# Side-chain changes in a minibinder against a flavin reductase

The target was the flavin reductase component of tropolone 3,7-monooxygenase from Streptomyces.

Target sequence: MSSHTPAPGGPTAPPGAPVLPDQAQLRHVLGQFVTGVCAVSTRFDTRSGVRHDAIAVNSFTSVSLDPPLVSMYLRDDSTFLRRVRTSGQWAVSFLGNRARSLVGVLTAPAARRPPVEQAADWAVGPHTGCLVLPDGPGTLECALHLTQALGDHVLVVGRVLGAVGRDHEPLVFHRGAFTEVAPAP

Starting binder sequence: GKYYYVFIEDYAFYAYLEERVSGLTDEEIKEAGKKYRKYHNADEEDAEEKLAEIEALLEEFRKARQ

The two are predicted to dock like this:
């Protein structure tokens, strides 16, 4: 009788142990971790003048307070990533509940996307000139600090040049869906 | 939602799939995702062709489930 060596994630895995399974199980577990939603933006020069790009991300993380560093992950084939590397500057706008439809716009295919400048009531960030959305709970303007390829995404770290916060309600992403923070009791 | 984590930049892809097919395997989703990324990144000149490639693939998936 040959010895039995169960595959990882087999039917005898103990309760609560890490499971390193197929992609669906990984994504299911990762989806339990709640995130906010951000618009991230950059400006770049063209022969016709200054243009802007923006996308939606949910990978924002604080990194350090001293020096003041924040991070995000961008897909390795992102046009936005290429533009950030060239411009050296970017901004983050934490999205509020009223900006849910903007996510659809900022994730649309390039050929179907309206000009970013027309997609929302942007303000101009005073430190970078990048577009920001002040009607959400916060904005940050950043200088590019470093990038690092990590699997199918690139870590992008920014040094914070300016930060503005407001007591506005955030858009939340959880279990593959948008939701809201419940009011405090 | 489908209780699945996605990087939000893929939101439009998953919305696109949900309107058109159901019950795809991980391998089928990965294959569709590769074609969708080409469509997503295409300029106006190429976008219609890339979209047609995805639509053809999804039709194959639908036929496989009949």
């Amino acid at each position: 009788m040959s010895s039995h060596t169960p595959a990882p994630g087999g039917p005898t895995a103990p309760p609560g142990a890490p499971v390193l399974p197929d992609q669906a199980q990984l994504r299911h577990v990762l989806g339990q971790f709640v995130t906010g939603v951000c618009a991230v933006s950059t400006r770049f020069d063209t022969r016709s003048g200054v243009r802007h790009d923006a996308i939606a991300v949910n990978s924002f993380t604080s990194v350090s307070l001293d020096p003041p560093l924040v991070s995000m992950y961008l897909r390795d084939d992102s046009t936005f990533l290429r533009r950030v590397r060239t411009s050296g500057q970017w901004a983050v706008s934490f999205l509020g509940n009223r900006a849910r439809s903007l996510v659809g716009v900022l994730t649309a295919p390039a050929a179907r996307r309206p000009p970013v400048e027309q997609a929302a009531d942007w303000a101009v960030g005073p430190h970078t000139g990048c577009l920001v959305l002040p009607d959400g709970p916060g904005t940050l303007e950043c200088a590019l600090h470093l990038t690092q390829a990590l699997g199918d995404h690139v870590l992008v770290v920014g040094r914070v040049l300016g930060a503005v916060g407001r007591d506005h309600e955030p858009l939340v992403f959880h279990r593959g869906a948008f939701t809201e923070v419940a009011p405090a009791p | 939602g489908k209780y699945y984590y996605v990087f939000i930049e893929d939101y439009a892809f998953y919305a696109y799939l949900e309107e058109r097919v159901s019950g795809l395997t991980d391998e089928e989703i990965k294959e569709a995702g590769k074609k969708y990324r080409k469509y997503h990144n295409a300029d106006e000149e190429d976008a219609e062709e890339k979209l047609a490639e995805i639509e053809a693939l999804l039709e194959e998936f639908r036929k496989a489930r009949q």

Structures and binding changes alike came from a computer model's assessment of each variant's interface, not from measurement.

## 1. K2->W/D26->S

Binder K2 had no stable target contact. D26, in helix 2, touched target Q23, hydrogen-bonded to the A24 backbone and formed a salt bridge with R27, but lay near the like-charged D22.

Predicted affinity held steady, and the starting design remained the template. W2 found no lasting partner and S26 only grazed target A24. Relief of repulsion may have offset the lost bonds.

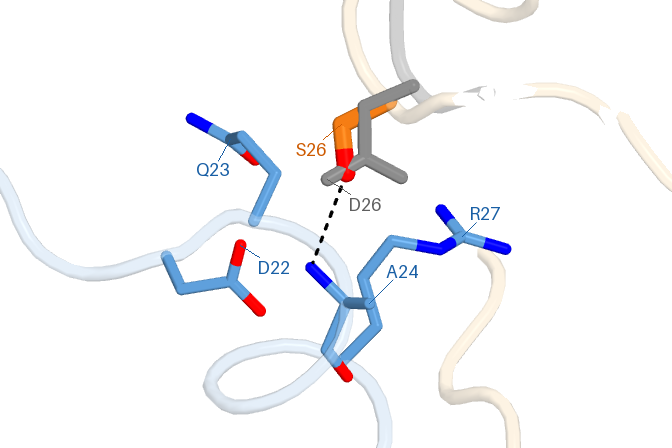
D26->S near target D22, Q23, A24 and R27, with the old side chain gray, the new one orange and target residues blue. Dashes in these pictures mark polar contacts in a single prediction; some don't hold up in repeat predictions, and the text doesn't count them.

## 2. Y4->N/V6->M

In the binder's opening loop, Y4 rested against target R27 and H28, while V6 hydrogen-bonded through its backbone to target N58.

The calculation had no real preference, so the template was kept. N4 hydrogen-bonded to target H28 and touched R175, while M6 kept the backbone bond and reached target L30. These contacts perhaps compensated for the missing ring.

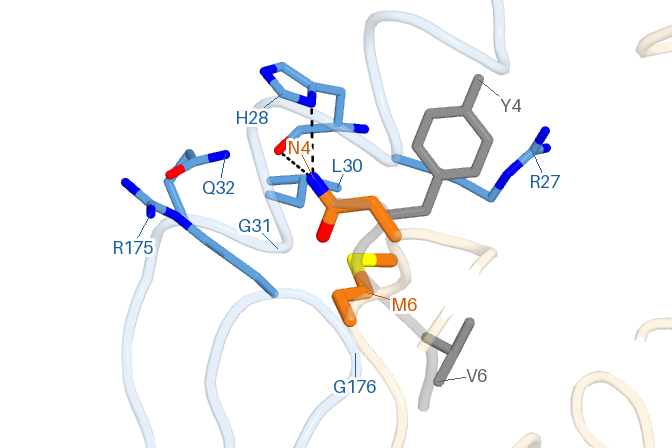
Y4->N/V6->M with target R27, H28, L30 and R175.

## 3. Y11->S/Y36->Q

Binder Y11, in helix 1, lay against target F178, and Y36, in helix 2, brushed target P109.

The candidate was strongly disfavored by the calculation and could not be placed reliably on the target. Serine cannot reproduce aromatic packing, a plausible cause, although losing Y36 may also have mattered.

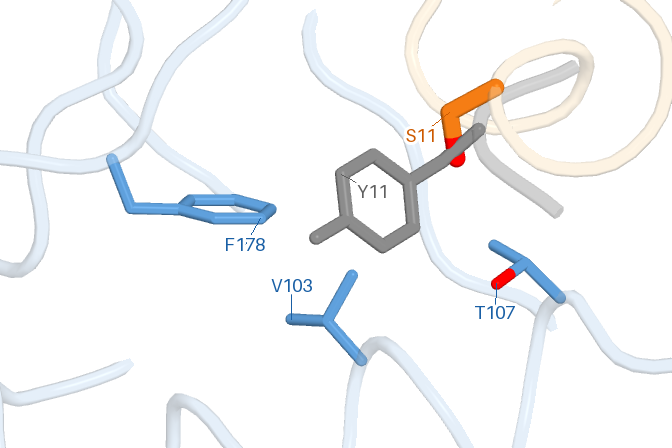
Y11->S with target V103, T107 and F178.

## 4. R37->K/H40->V

Binder R37, in helix 2, formed a salt bridge with target D77 while pressing against the like-charged R75. Binder H40 touched target P109 and hydrogen-bonded to the backbone of T107, A108 and A110.

Predicted affinity fell sharply. K37 preserved the salt bridge, but V40 retained only the P109 contact. Valine's side chain cannot hydrogen-bond, making the lost histidine network the likelier cause.

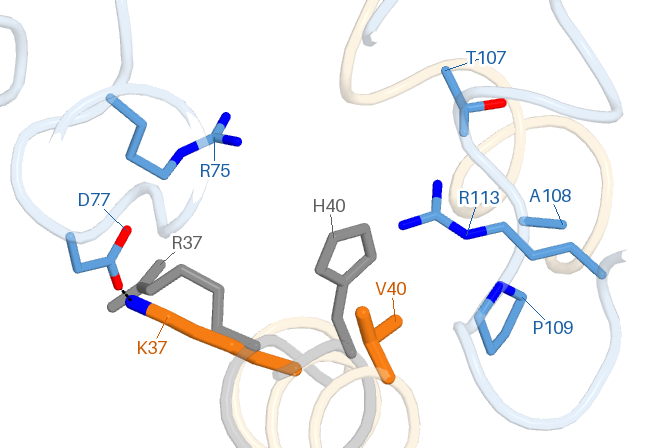
R37->K/H40->V with target R75, D77, T107, A108 and P109.

## 5. N41->Q/E44->K

Binder N41, in helix 2, hydrogen-bonded to target D77, and E44, in helix 3, leaned on target A111.

The pair was expected to enhance affinity and became the template. Q41 bonded to the backbone of target D77 and T79 and to the T79 side chain, whereas K44 scarcely reached A111. Elsewhere, binder I8 gained contact with target V37. Glutamine's extra reach probably helped, though neither change was tested alone.

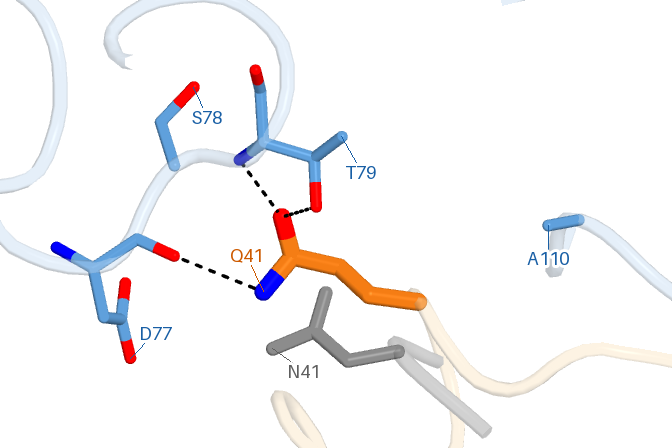
N41->Q with target D77, S78 and T79.

## 6. E9->D/R37->D

Binder E9, in helix 1, hydrogen-bonded to target H153, and binder R37 paired with target D77 beside R75.

A large drop in predicted affinity followed, with no dependable binding geometry. The shorter D9 may have fallen short of its partner, and D37 may have been repelled by target D77.

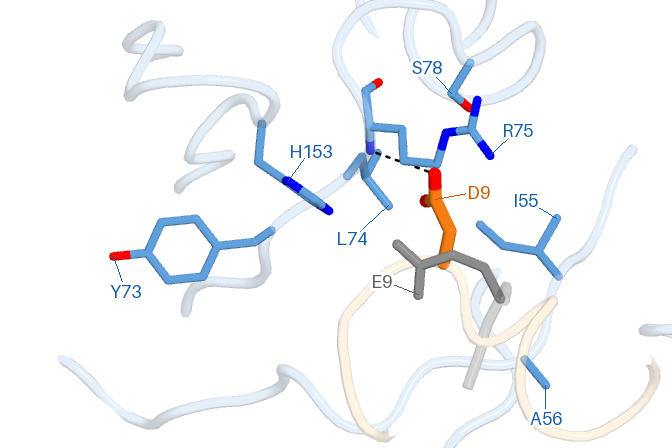
E9->D with target L74, R75 and H153.

## 7. Y3->T/Y36->E

Binder Y3, in the opening loop, had no persistent partner, and Y36 only skimmed target P109.

The calculation heavily disfavored this candidate and left its placement uncertain. The sparse contacts did not explain the result; either tyrosine might have supported the binder's own fold.

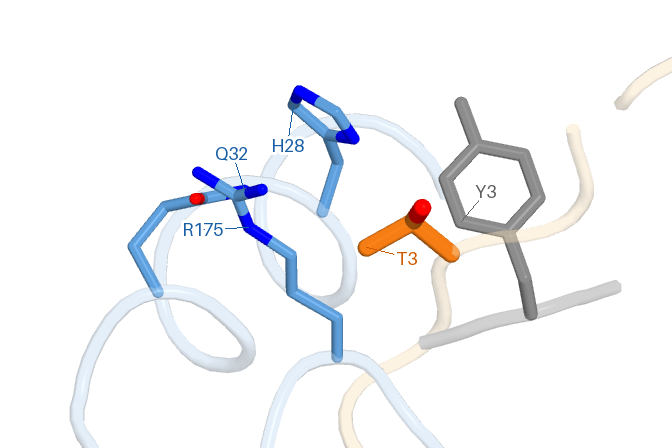
Y3->T with target H28, Q32 and R175.

## 8. Y5->P/I8->L

Binder loop residue Y5 lay against target F173 and G176. I8, in helix 1, nestled among target V37, A56, N58, F173 and F178, with a backbone hydrogen bond to N58.

Predicted affinity rose, and both changes entered the template. L8 kept those contacts and added target V57, while P5 touched its neighbors only lightly. Binder E9 gained contacts with target L74 and the R75 backbone, and binder Y11 with target F173. Leucine may have fitted this largely hydrophobic pocket better, or proline may have stiffened the loop.

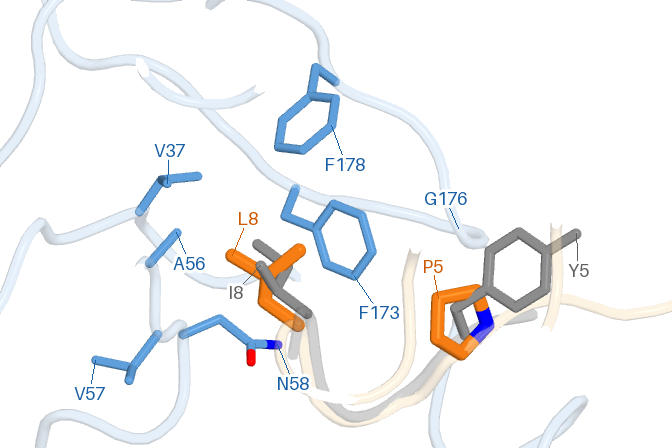
Y5->P/I8->L with target V37, V57, F173, G176 and F178.

## 9. Y4->K/L8->S

In this template, binder Y4 contacted target R27, R175 and G176 and hydrogen-bonded to H28. Binder L8 filled the hydrophobic pocket.

These changes were expected to reduce affinity greatly, and no trustworthy complex emerged. Small, polar serine probably left the pocket underfilled, while lysine would have brought positive charge near two target arginines.

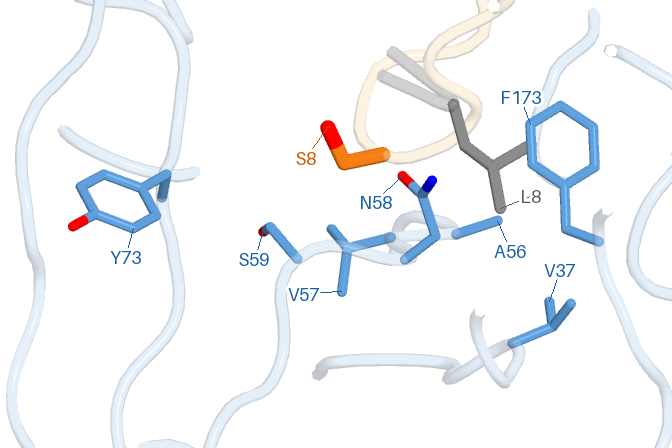
L8->S laid onto the earlier design's pose, with target V37, A56, V57, N58 and F173.

## 10. E9->W/R37->W

Binder E9 lay along target L74 and R75, bonding to the latter's backbone, while binder R37 met target R75 and D77.

Computed affinity dropped steeply, and the binder's position was unresolved. Two bulky rings may have crowded this charged patch while removing its polar pairings.

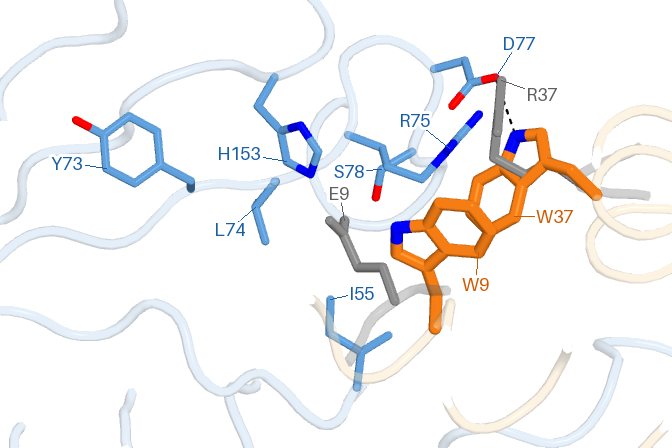
E9->W/R37->W with target L74, R75, D77 and H153.

## 11. L8->W/K44->L

Binder L8 occupied the pocket by target F173 and F178, and binder K44 now rested on target A111.

This pair was strongly disfavored by the calculation, which found no convincing bound arrangement. Tryptophan was probably too large for the pocket, though a cost from L44 could not be excluded.

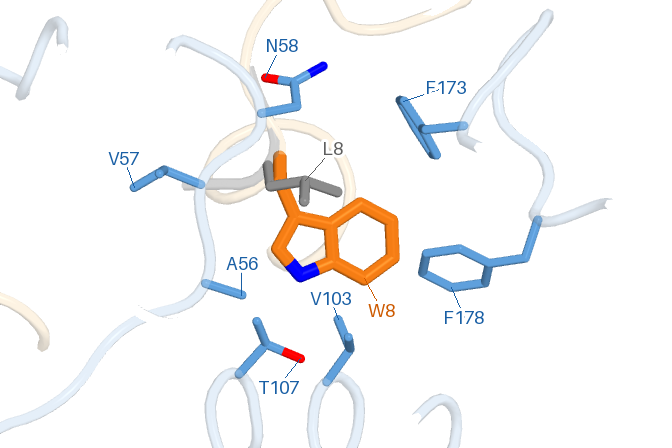
L8->W with target A56, V57, N58, F173 and F178.

## 12. R37->G/Q41->M

Binder R37 supplied the salt bridge to target D77, and binder Q41 the hydrogen bonds to target D77 and T79.

Predicted affinity fell far below the template's, and the new contacts could not be assigned. Glycine may have destabilized helix 2, and methionine lacks glutamine's hydrogen-bonding amide.

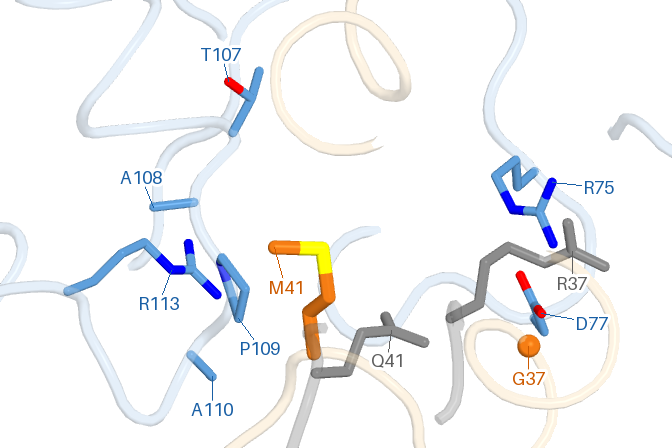
R37->G/Q41->M with target R75, D77, P109 and A110.

## 13. R37->K/A42->Y

Binder R37 sat against target R75 and D77. A42, in the loop after helix 2, lightly touched target A110 and A111.

The calculation disfavored the candidate by a wide margin, without settling on a placement. Since lysine had kept the salt bridge in candidate 4, crowding by tyrosine was plausible. However, both K37 candidates fared poorly, so lysine could not be cleared.

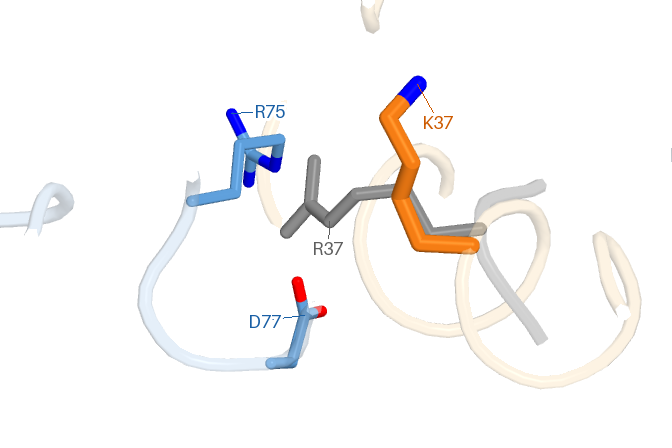
R37->K with target R75 and D77.

## 14. F7->Y/Q41->K

Binder loop residue F7 contacted target S59 and H153, while binder Q41 bonded to target D77 and T79.

Expected affinity was essentially unchanged, and the template stayed. Y7 still lay against target H153, and K41 kept a bond to the D77 backbone. Retaining a ring and a hydrogen-bond donor apparently sufficed.

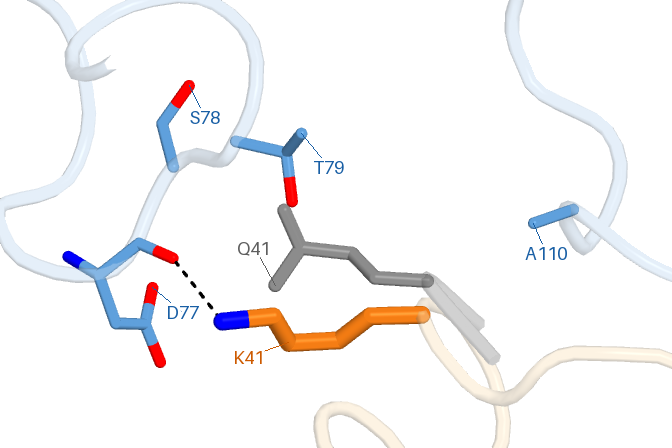
Q41->K with target D77, S78 and T79.

## 15. K34->R/R37->M

Binder K34, in helix 2, had no consistent target contact. Binder R37 still paired with target D77 close to the positive R75.

The calculation favored this candidate, which became the template. R34 formed salt bridges with target D76 and D77, though it too lay near R75. M37 packed against target R75 and D77, and binder E9 lost its bond to target H153. Moving the arginine one helical turn plausibly improved charge pairing while leaving a neutral residue to pack.

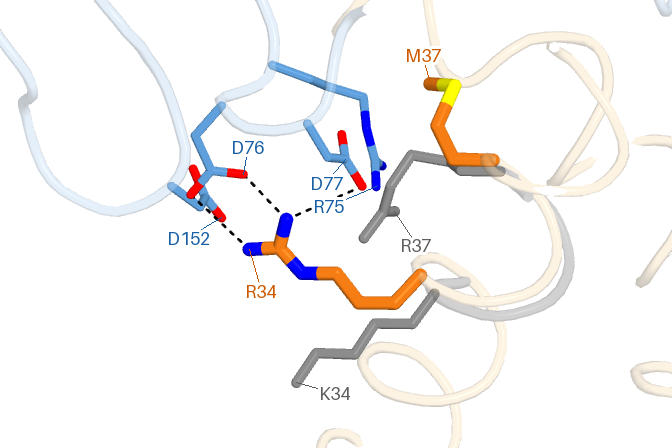
K34->R/R37->M with target R75, D76 and D77.

## 16. L8->I/M37->R

Both changes restored starting residues. Binder L8 sat in the hydrophobic pocket, and M37 lay against target R75 and D77.

Predicted affinity fell, so the template was retained. I8 kept the pocket contacts and added target V103, while R37 regained both the D77 salt bridge and the like-charge approach to R75. Binder E9 traded target L74 and the R75 backbone for H153 and an R75 salt bridge. With R34 present, another arginine may have added mostly repulsion, though isoleucine's shape could also have contributed.

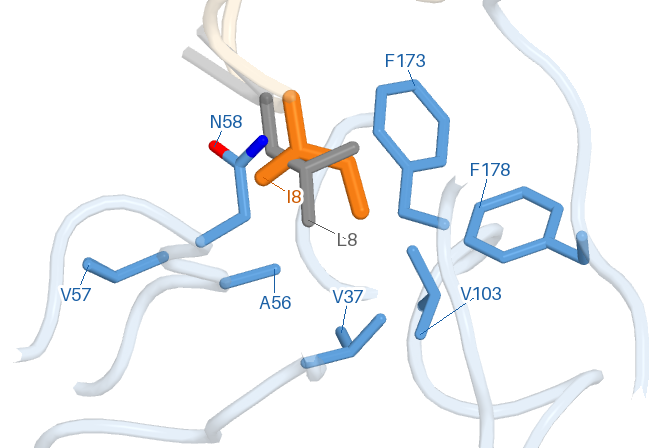
L8->I with target V37, V57, V103, F173 and F178.

## 17. Y4->T/Y39->D

Binder Y4 contacted target R27, H28, G31 and R175. Y39, in helix 2, rested on target P109 and hydrogen-bonded to R112.

The changes were expected to reduce affinity severely, and the modelled complex was unreliable. Because asparagine had been tolerated at position 4 in candidate 2, losing the Y39 ring was a reasonable but unproven explanation.

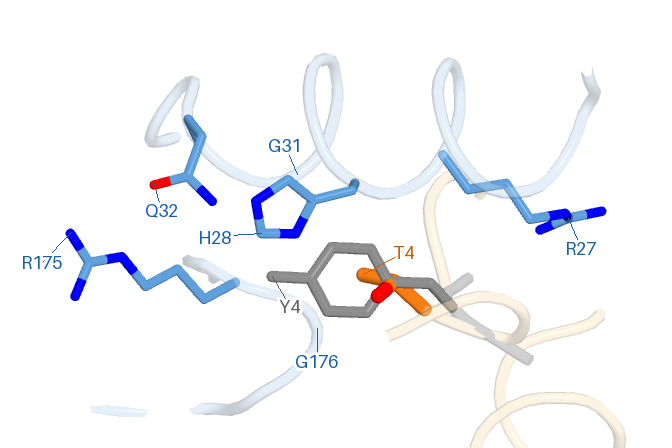
Y4->T with target R27, H28, G31 and R175.

## 18. V6->M/L8->P

Binder V6 touched target R27 and L30, and binder L8 filled the pocket. Both hydrogen-bonded through their backbones to target N58.

Predicted affinity plunged. M6 kept its bond, but P8 lost its own, along with contacts to target V37, F173 and F178. Proline has no backbone NH to donate, and M6 had been tolerated in candidate 2, so P8 was the likelier cause.

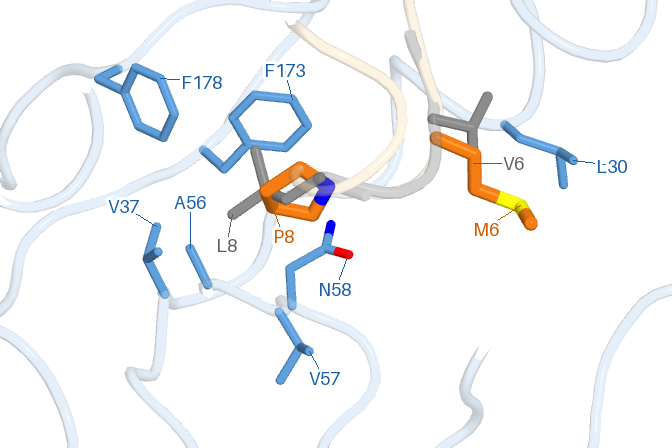
V6->M/L8->P with target L30, V37, N58, F173 and F178.

## The resulting design and the target's preferences

Candidate 15 was the best overall, with predicted affinity far above the starting design's. It carried Y5->P/I8->L/K34->R/R37->M/N41->Q/E44->K.

Final sequence: GKYYPVFLEDYAFYAYLEERVSGLTDEEIKEAGRKYMKYHQADKEDAEEKLAEIEALLEEFRKARQ

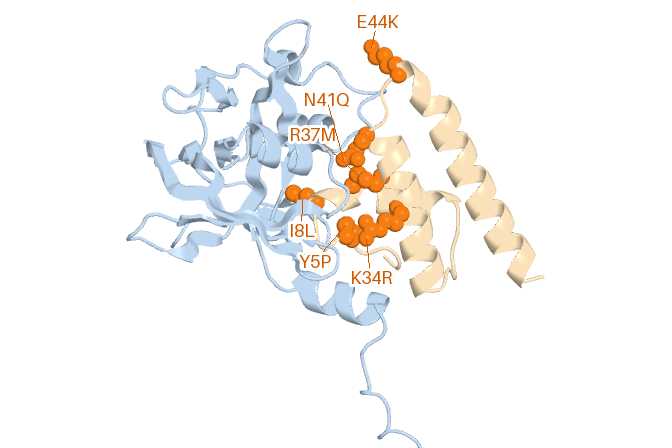
The final complex, with the target pale blue, the binder pale orange and side chains that differ from the start as orange spheres.

Because changes came in pairs, preferences at single positions remained inferences. The predictions favored a medium-sized aliphatic residue at binder position 8, leucine in the best design, in the pocket lined by target V37, A56, V57, F173 and F178. Around it, the backbones of binder residues 6 and 8 bonded to target N58, aromatic residues at 4, 7 and 11 supplied packing, and acidic residues at 9 and 10 met target R75.

Along helix 2, the predictions favored arginine at 34 facing target D76 and D77, together with neutral methionine at 37 and a long hydrogen-bond donor at 41. Binder Y39 and H40 held the target segment around P109 through ring packing and hydrogen bonds.

The changes to avoid, by these predictions, were serine, tryptophan or proline at 8, aspartate or tryptophan at 9 and 37, glycine at 37, bulk at 42, and loss of the rings at 11, 39 or 40. Lysine at 37 and replacement of Y3 or Y36 also appeared only in strongly disfavored candidates.